# Side-chain swaps in a minibinder against Capnocytophaga SlyB

The target is the SlyB protein from Capnocytophaga. Its binding site is largely helical, with a nonpolar patch beside a stretch rich in arginine and lysine. A 76-residue minibinder covers it with two strands, a helix and nearby loops.

Target sequence: MKKVLLMGVLASFMLVSCGTAKSPEMKRLEKQQQALKLNTELNELQMRLTQEQTNNQSLQTEATQANEEATNRTDAFSDANSASASAKKANKAQKALRKASRANRNLAKSNRRIEKLQKDITKLQEKITKLNAEVEFSK

Starting binder: DKSKATFSIEHYEEGGKLYLRIVLTLESPDGKKAEMELIQELSDDDSGVDEENDRFDAAFDAASNKFIAKFIKLIQ

Modelled complex:
């Protein structure tokens, strides 16, 4: 009786120790939790994309206005046809052109960030689709 | 009789790098031309943005000073 009870207790301990191996249901749950985590990440990237697209619209307006001012100041400088033509007009043209250069640099970098966010979102959507399919097959 | 000015600015990717291209042309009424082209590679990250902007502005000022001086000399 004591030896049988001890073997029963030992068998119970072995069952608990063997319970560290993951069941098919536990593996499926872990994949579902990973999919939820990836969907949270996807939502964050989509929010960042929306924020950058809004910033991009502002940068497009700034670049358009700066390009127009640069054109206007360059035209004004080109109308000065003396050798001592206004250094003031030349200086204003350079300032407007520098501002246009900076505005277009900012716009170019924003366009690149949008492209990278869109690519990262696409990759993450594909990963989520694959993971969801794996969960479905494990049912 | 009026001088003609054109200004164009564009950005593009080539070989995985981002570039800005600036072109200025001035033409005198008698058909003499001056042209400036400046191509600047842009950084992908925001570290050192102020220093990058200062460097680019200095390069632009140097090129534009040369262009303006060339044009003034042409119309003399």
């Amino acid at each position: 009786m004591k030896k049988v009870l001890l073997m029963g207790v030992l068998a119970s301990f072995m069952l608990v120790s063997c319970g560290t191996a993951k069941s098919p249901e536990m593996k499926r749950l872990e994949k579902q939790q990973q999919a939820l985590k990836l969907n949270t990440e996807l939502n964050e990237l989509q929010m960042r994309l929306t924020q950058e697209q809004t910033n991009n619209q502002s940068l497009q307006t700034e670049a358009t206005q700066a390009n127009e001012e640069a054109t206007n100041r360059t035209d004004a400088f080109s109308d000065a046809n003396s050798a001592s033509a206004s250094a003031k007009k030349a200086n204003k043209a350079q300032k407007a052109l520098r501002k246009a250069s900076r505005a277009n640099r900012n716009l170019a970098k924003s366009n690149r960030r949008i492209e990278k966010l869109q690519k990262d979102i696409t990759k993450l959507q594909e990963k989520i689709t694959k993971l969801n399919a794996e969960v479905e097959f494990s049912k | 009789d009026k001088s003609k000015a054109t200004f164009s600015i564009e950005h593009y990717e080539e070989g995985g790098k981002l570039y800005l291209r600036i072109v200025l042309t001035l033409e005198s009424p008698d058909g003499k031309k001056a042209e400036m082209e400046l191509i600047q590679e842009l950084s992908d990250d925001d570290s050192g943005v102020d220093e990058e902007n200062d460097r680019f502005d200095a390069a632009f000022d140097a090129a534009s000073n040369k262009f303006i001086a060339k044009f003034i000399k042409l119309i003399q």

All structures are computed, and each binding outcome is a prediction from the modeled interface, not a measurement. Every swap is in the binder, and each variant is compared with the template, the best design so far.

## 1. F60Y and I75H

Binder F60 rests against target L97 and R98, while I75 grazes target A80. In this variant, the predicted interaction is weakened. Y60 keeps only the L97 contact, H75 has no stable partner, and binder D57 loses its salt bridge to target R105. Either swap could be responsible.

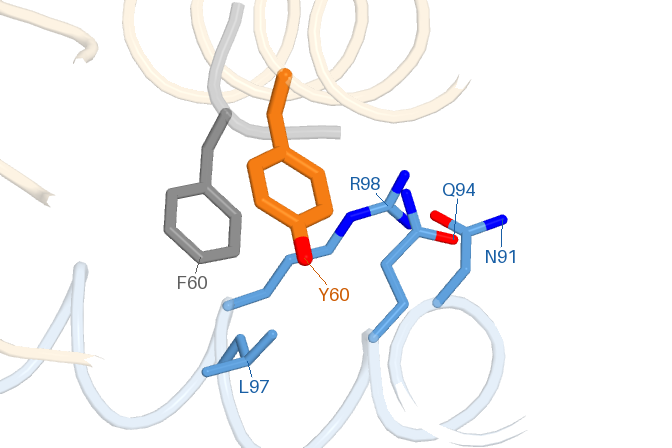
F60Y, with the old side chain in gray, the new in orange, and target N91, Q94, L97 and R98 in blue. Only one of the repeated predictions is pictured each time, with dashes for its possible hydrogen bonds; the text goes by what most predictions agree on, which may be fewer bonds.

## 2. A5E and D57L

Binder A5 touches target T74, and D57 forms salt bridges with target R102 and R105. The predicted verdict on binding is much worse. The model cannot place the binder reliably, so the new contacts are unknown. Lost charge pairing and a crowded glutamate are both plausible causes.

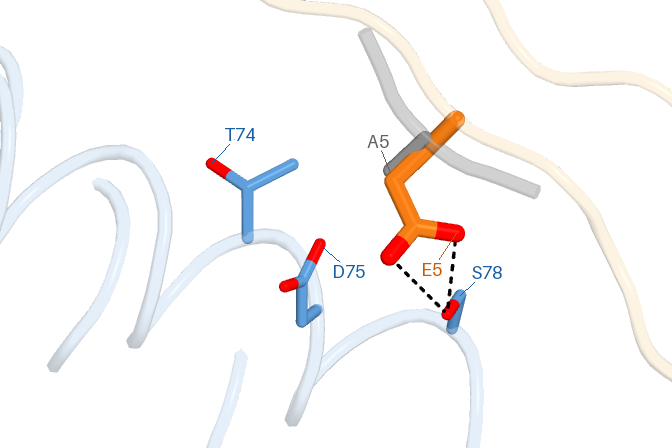
A5E beside target T74, D75 and S78.

## 3. H11S, S64T and I75V

Binder H11 contacts target A108 and N111, S64 hydrogen-bonds to target Q94, and I75 is peripheral. These swaps bring no appreciable shift in predicted binding. T64 keeps the Q94 bond, while S11 gives up a hydrogen bond to N111 that appears dispensable.

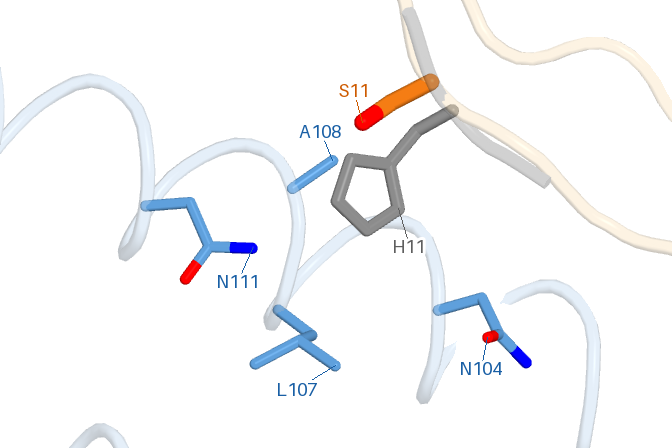
H11S near target A108 and N111.

## 4. S3A, L24W and D46E

Binder S3 hydrogen-bonds to the backbone of target S78, L24 on the second strand touches target L97, and D46 pairs with target R113. Following these swaps, the binder is expected to bind more tightly, and it becomes the template. W24 reaches across target T74, F77, A93 and L97 and hydrogen-bonds to T74. Because A3 and E46 both lose contact, the large ring is the likeliest contributor, though it is not tested alone.

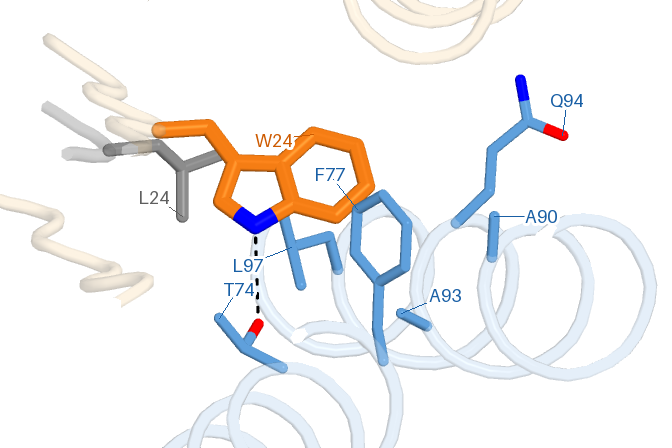
L24W among target T74, F77, A93 and L97.

## 5. E46I

Binder E46, in a loop, only brushes target R113. In the E46I variant, the predicted interaction is preserved. Isoleucine finds no lasting partner, suggesting that this position contributes little here.

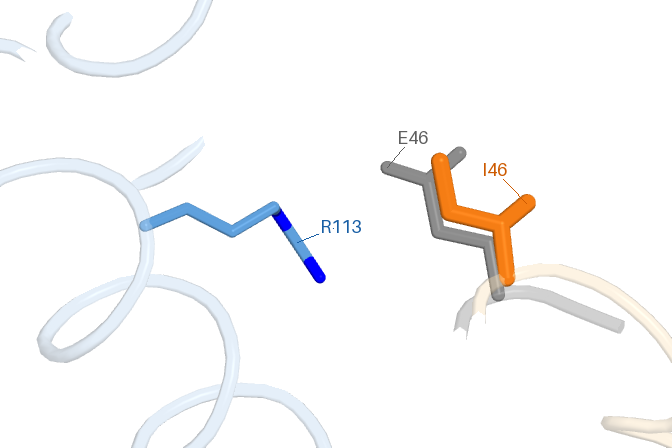
E46I near target R113.

## 6. S43G, S64Q and I75M

Binder S64 hydrogen-bonds to target Q94, whereas S43 skims target K109 and I75 skims target S82 and S86. The computed verdict is worse binding. Q64 still touches Q94 but loses the hydrogen bond, while G43 gains a backbone bond to K109. Glutamine may be too long where serine and threonine fit, although the other swaps could also matter.

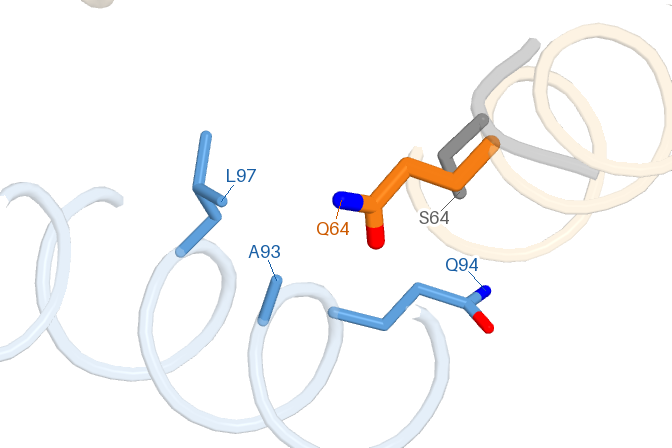
S64Q beside target A93, Q94 and L97.

## 7. L42N

Binder L42, in a loop, lies against target R105. Introducing L42N gives a decline in predicted binding. N42 adds a hydrogen bond to R105, but binder L18, L20 and W24 each lose an interaction. A small polar group probably cannot replace leucine's nonpolar bulk along the arginine side chain.

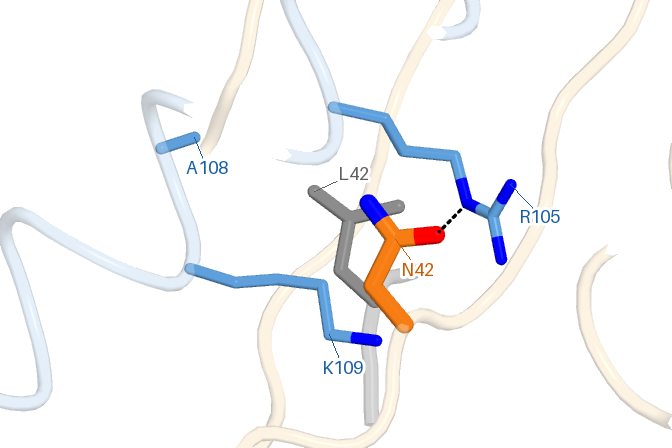
L42N with target R105, A108 and K109.

## 8. F7Y and F56L

Binder F7, on the first strand, contacts target N67, A70, L97 and A100, and the helical F56 meets target S101 and R105. With both swaps, tighter binding is predicted, and the pair is carried forward. Y7 hydrogen-bonds to target T71 and the N67 backbone, while L56 retains the R105 contact. The gain could reflect the new bonds, an easier fit for leucine, or both.

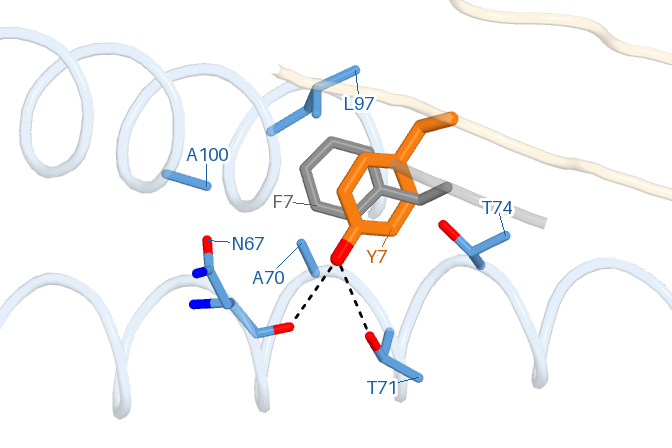
F7Y among target N67, A70, T71 and L97.

## 9. L42Y and F60Y

Binder L42 touches target R105 and K109, and F60 touches target L97 and R98. In this variant, the modeled interaction keeps its strength. Both tyrosines retain those contacts, and Y60 hydrogen-bonds to the backbone of target Q94. Y42 may supply the bulk that asparagine lacks, and the effect of F60Y seems to depend on the accompanying sequence.

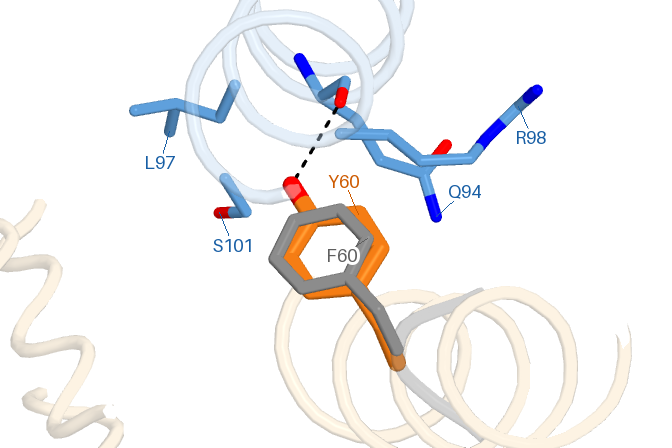
F60Y with target Q94, L97, R98 and S101.

## 10. E27F and N53Q

Binder E27 grazes target F77, and N53 hydrogen-bonds to target R105 and N106. The verdict on predicted binding is steady. Q53 preserves those bonds and F27 makes no stable contact, which probably leaves the interface much as it was.

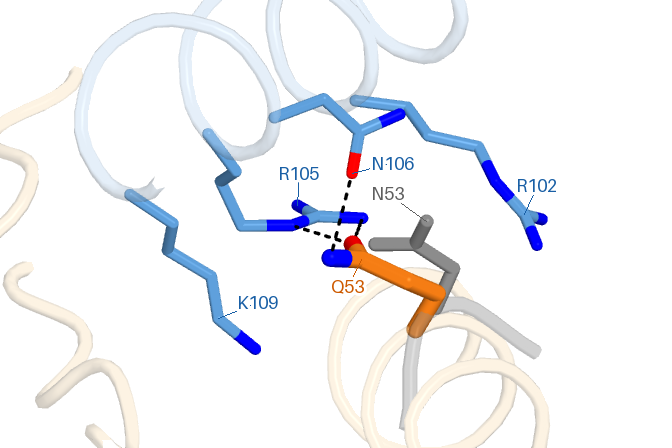
N53Q near target R102, R105 and N106.

## 11. E13V and N53D

Binder E13 pairs with target R112 but sits near the like-charged target E115, while N53 bonds to target R105 and N106. Together, the swaps leave predicted binding about level. V13 sheds both the salt bridge and the repulsion, and D53 trades its hydrogen bonds for a salt bridge with R105. Gains and losses may cancel.

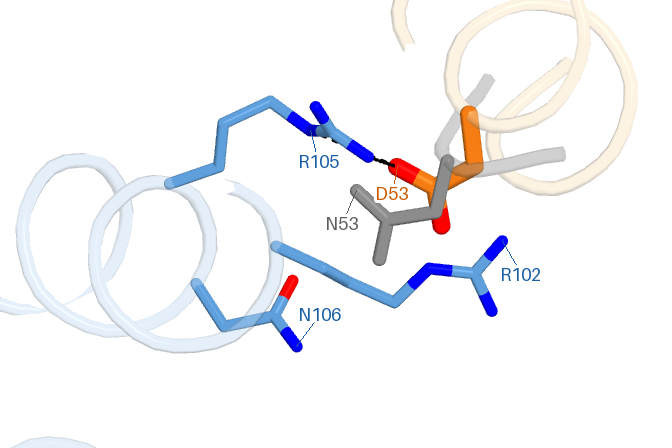
N53D beside target R102, R105 and N106.

## 12. V23R and W24L

Binder V23 has no consistent target contact, while W24 lies on target A93, Q94 and L97. Following these swaps, the binder is expected to bind far less tightly. L24 reaches only L97, and binder A3 and A5 lose contact with target F77. This supports a role for the large ring, although R23, which does not engage the target, might also disturb the strand.

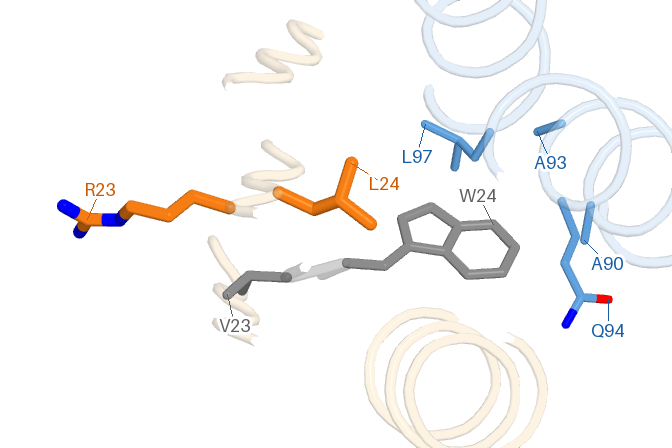
W24L and V23R with target A90, A93, Q94 and L97.

## 13. Y7L and D45W

Binder Y7 hydrogen-bonds to target N67 and T71, and D45 lightly touches target K109. In this variant, predicted binding is maintained. L7 keeps nonpolar contact with target A70 and L97, and W45 remains marginal. The tyrosine's hydrogen bonds therefore seem unnecessary.

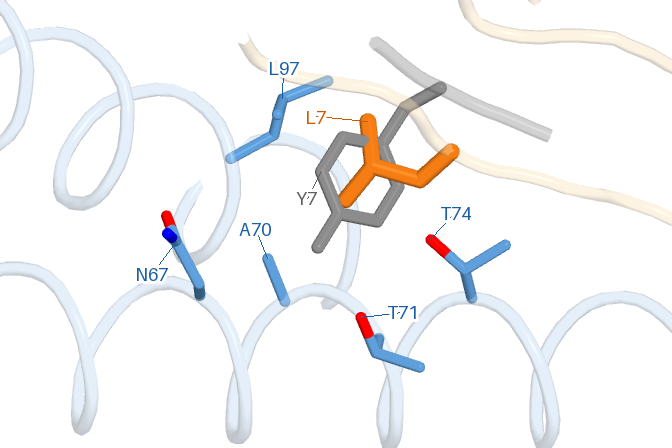
Y7L among target N67, A70, T71 and L97.

## 14. A3L and V49L

Binder A3 touches target F77, and V49 just reaches target K109. The computed verdict is essentially unchanged binding. L3 makes a backbone hydrogen bond with target S78, and L49 settles against K109. The loss of binder E13's salt bridge to target R112 may offset these additions.

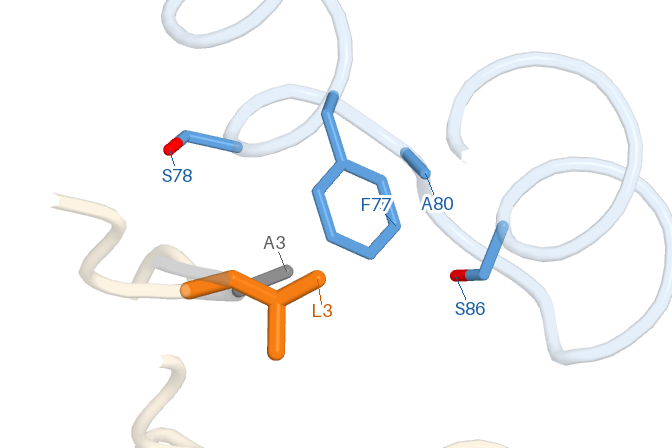
A3L near target F77 and S78.

## 15. Y7N

Besides its hydrogen bonds, binder Y7 covers target A70, T71, T74 and L97. Introducing Y7N produces no clear shift in predicted binding. N7 bonds to T74 and the A70 backbone while still touching L97. The position appears tolerant, hinting that F56L contributes to the gain in variant 8.

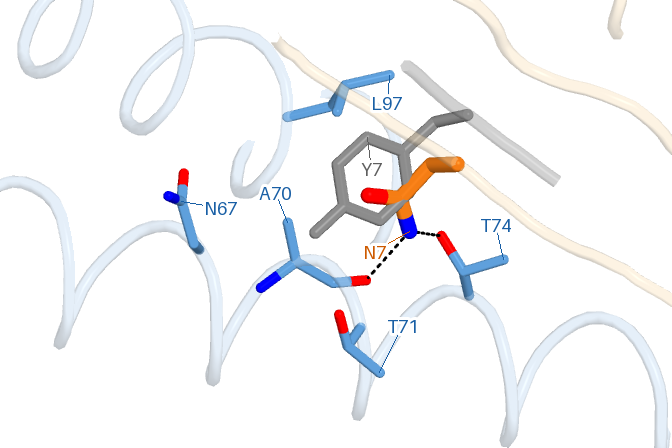
Y7N beside target A70, T74 and L97.

## 16. L20Q

Binder L20, on the second strand, sits against target S101, N104 and R105. Following L20Q, the binder is predicted to bind more tightly and becomes the template. Q20 hydrogen-bonds to the S101 backbone, although binder Q40 loses its bond to R105. An amide probably suits these polar surroundings better than leucine does.

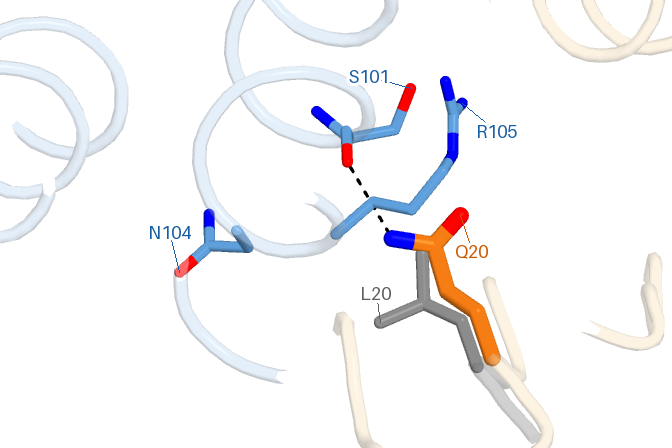
L20Q with target S101, N104 and R105.

## 17. G48N and N65D

Binder G48 has no regular target partner, and N65 hydrogen-bonds to target Q94. In this variant, the predicted interaction is preserved. D65 keeps the bond and N48 stays unengaged, which likely explains the similar result.

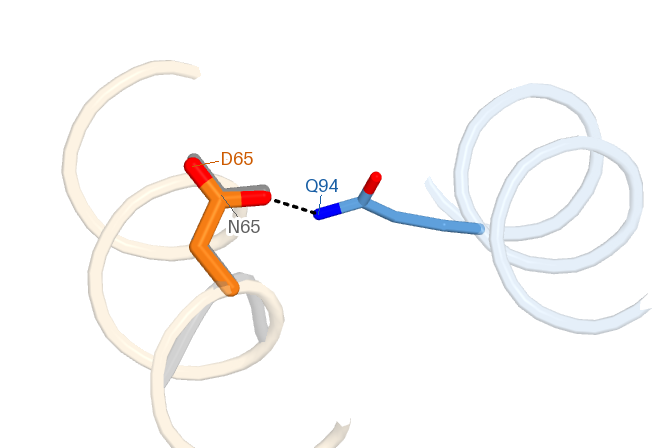
N65D beside target Q94.

## What the predictions favor

The best design is variant 16, which carries S3A, F7Y, L20Q, L24W, D46E and F56L. Its interface is confidently modeled, and its predicted binding is far better than that of the starting binder.

Final binder: DKAKATYSIEHYEEGGKLYQRIVWTLESPDGKKAEMELIQELSDDESGVDEENDRLDAAFDAASNKFIAKFIKLIQ

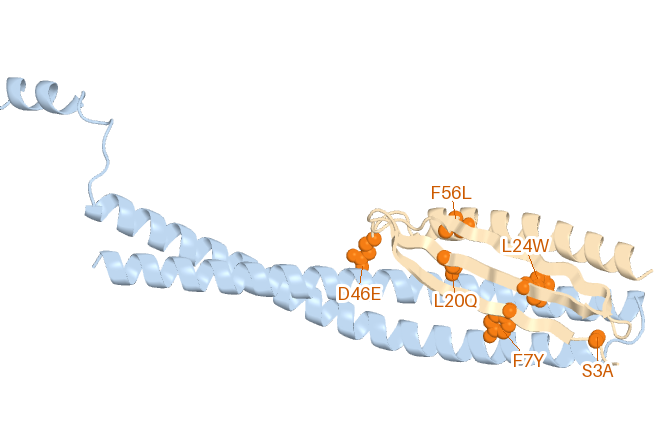
The final complex, with the target in pale blue, the binder in pale orange, and side chains that differ from the start as orange spheres.

On the binder's second strand, the predictions favor tryptophan at position 24, over target A90, A93, Q94 and L97, and glutamine at 20, facing target S101. Only the glutamine's benefit is isolated by a single swap. Position 42 suits a bulky side chain, leucine or tyrosine, against target R105.

On the binder's helix, the best design has leucine at 56, an aromatic ring at 60 and a short hydroxyl side chain at 64 for target Q94. Binder D44, E52, D54, D57 and D61 complement the target's basic stretch of R98, R102, R105, K109 and R112. Binder positions 7, 46 and 53 accept several chemistries.

The predictions argue against asparagine at 42. With less certainty, because these swaps come in combinations, they also disfavor shrinking W24, placing a charge at 5 or 23, removing the acid at 57 and lengthening the side chain at 64.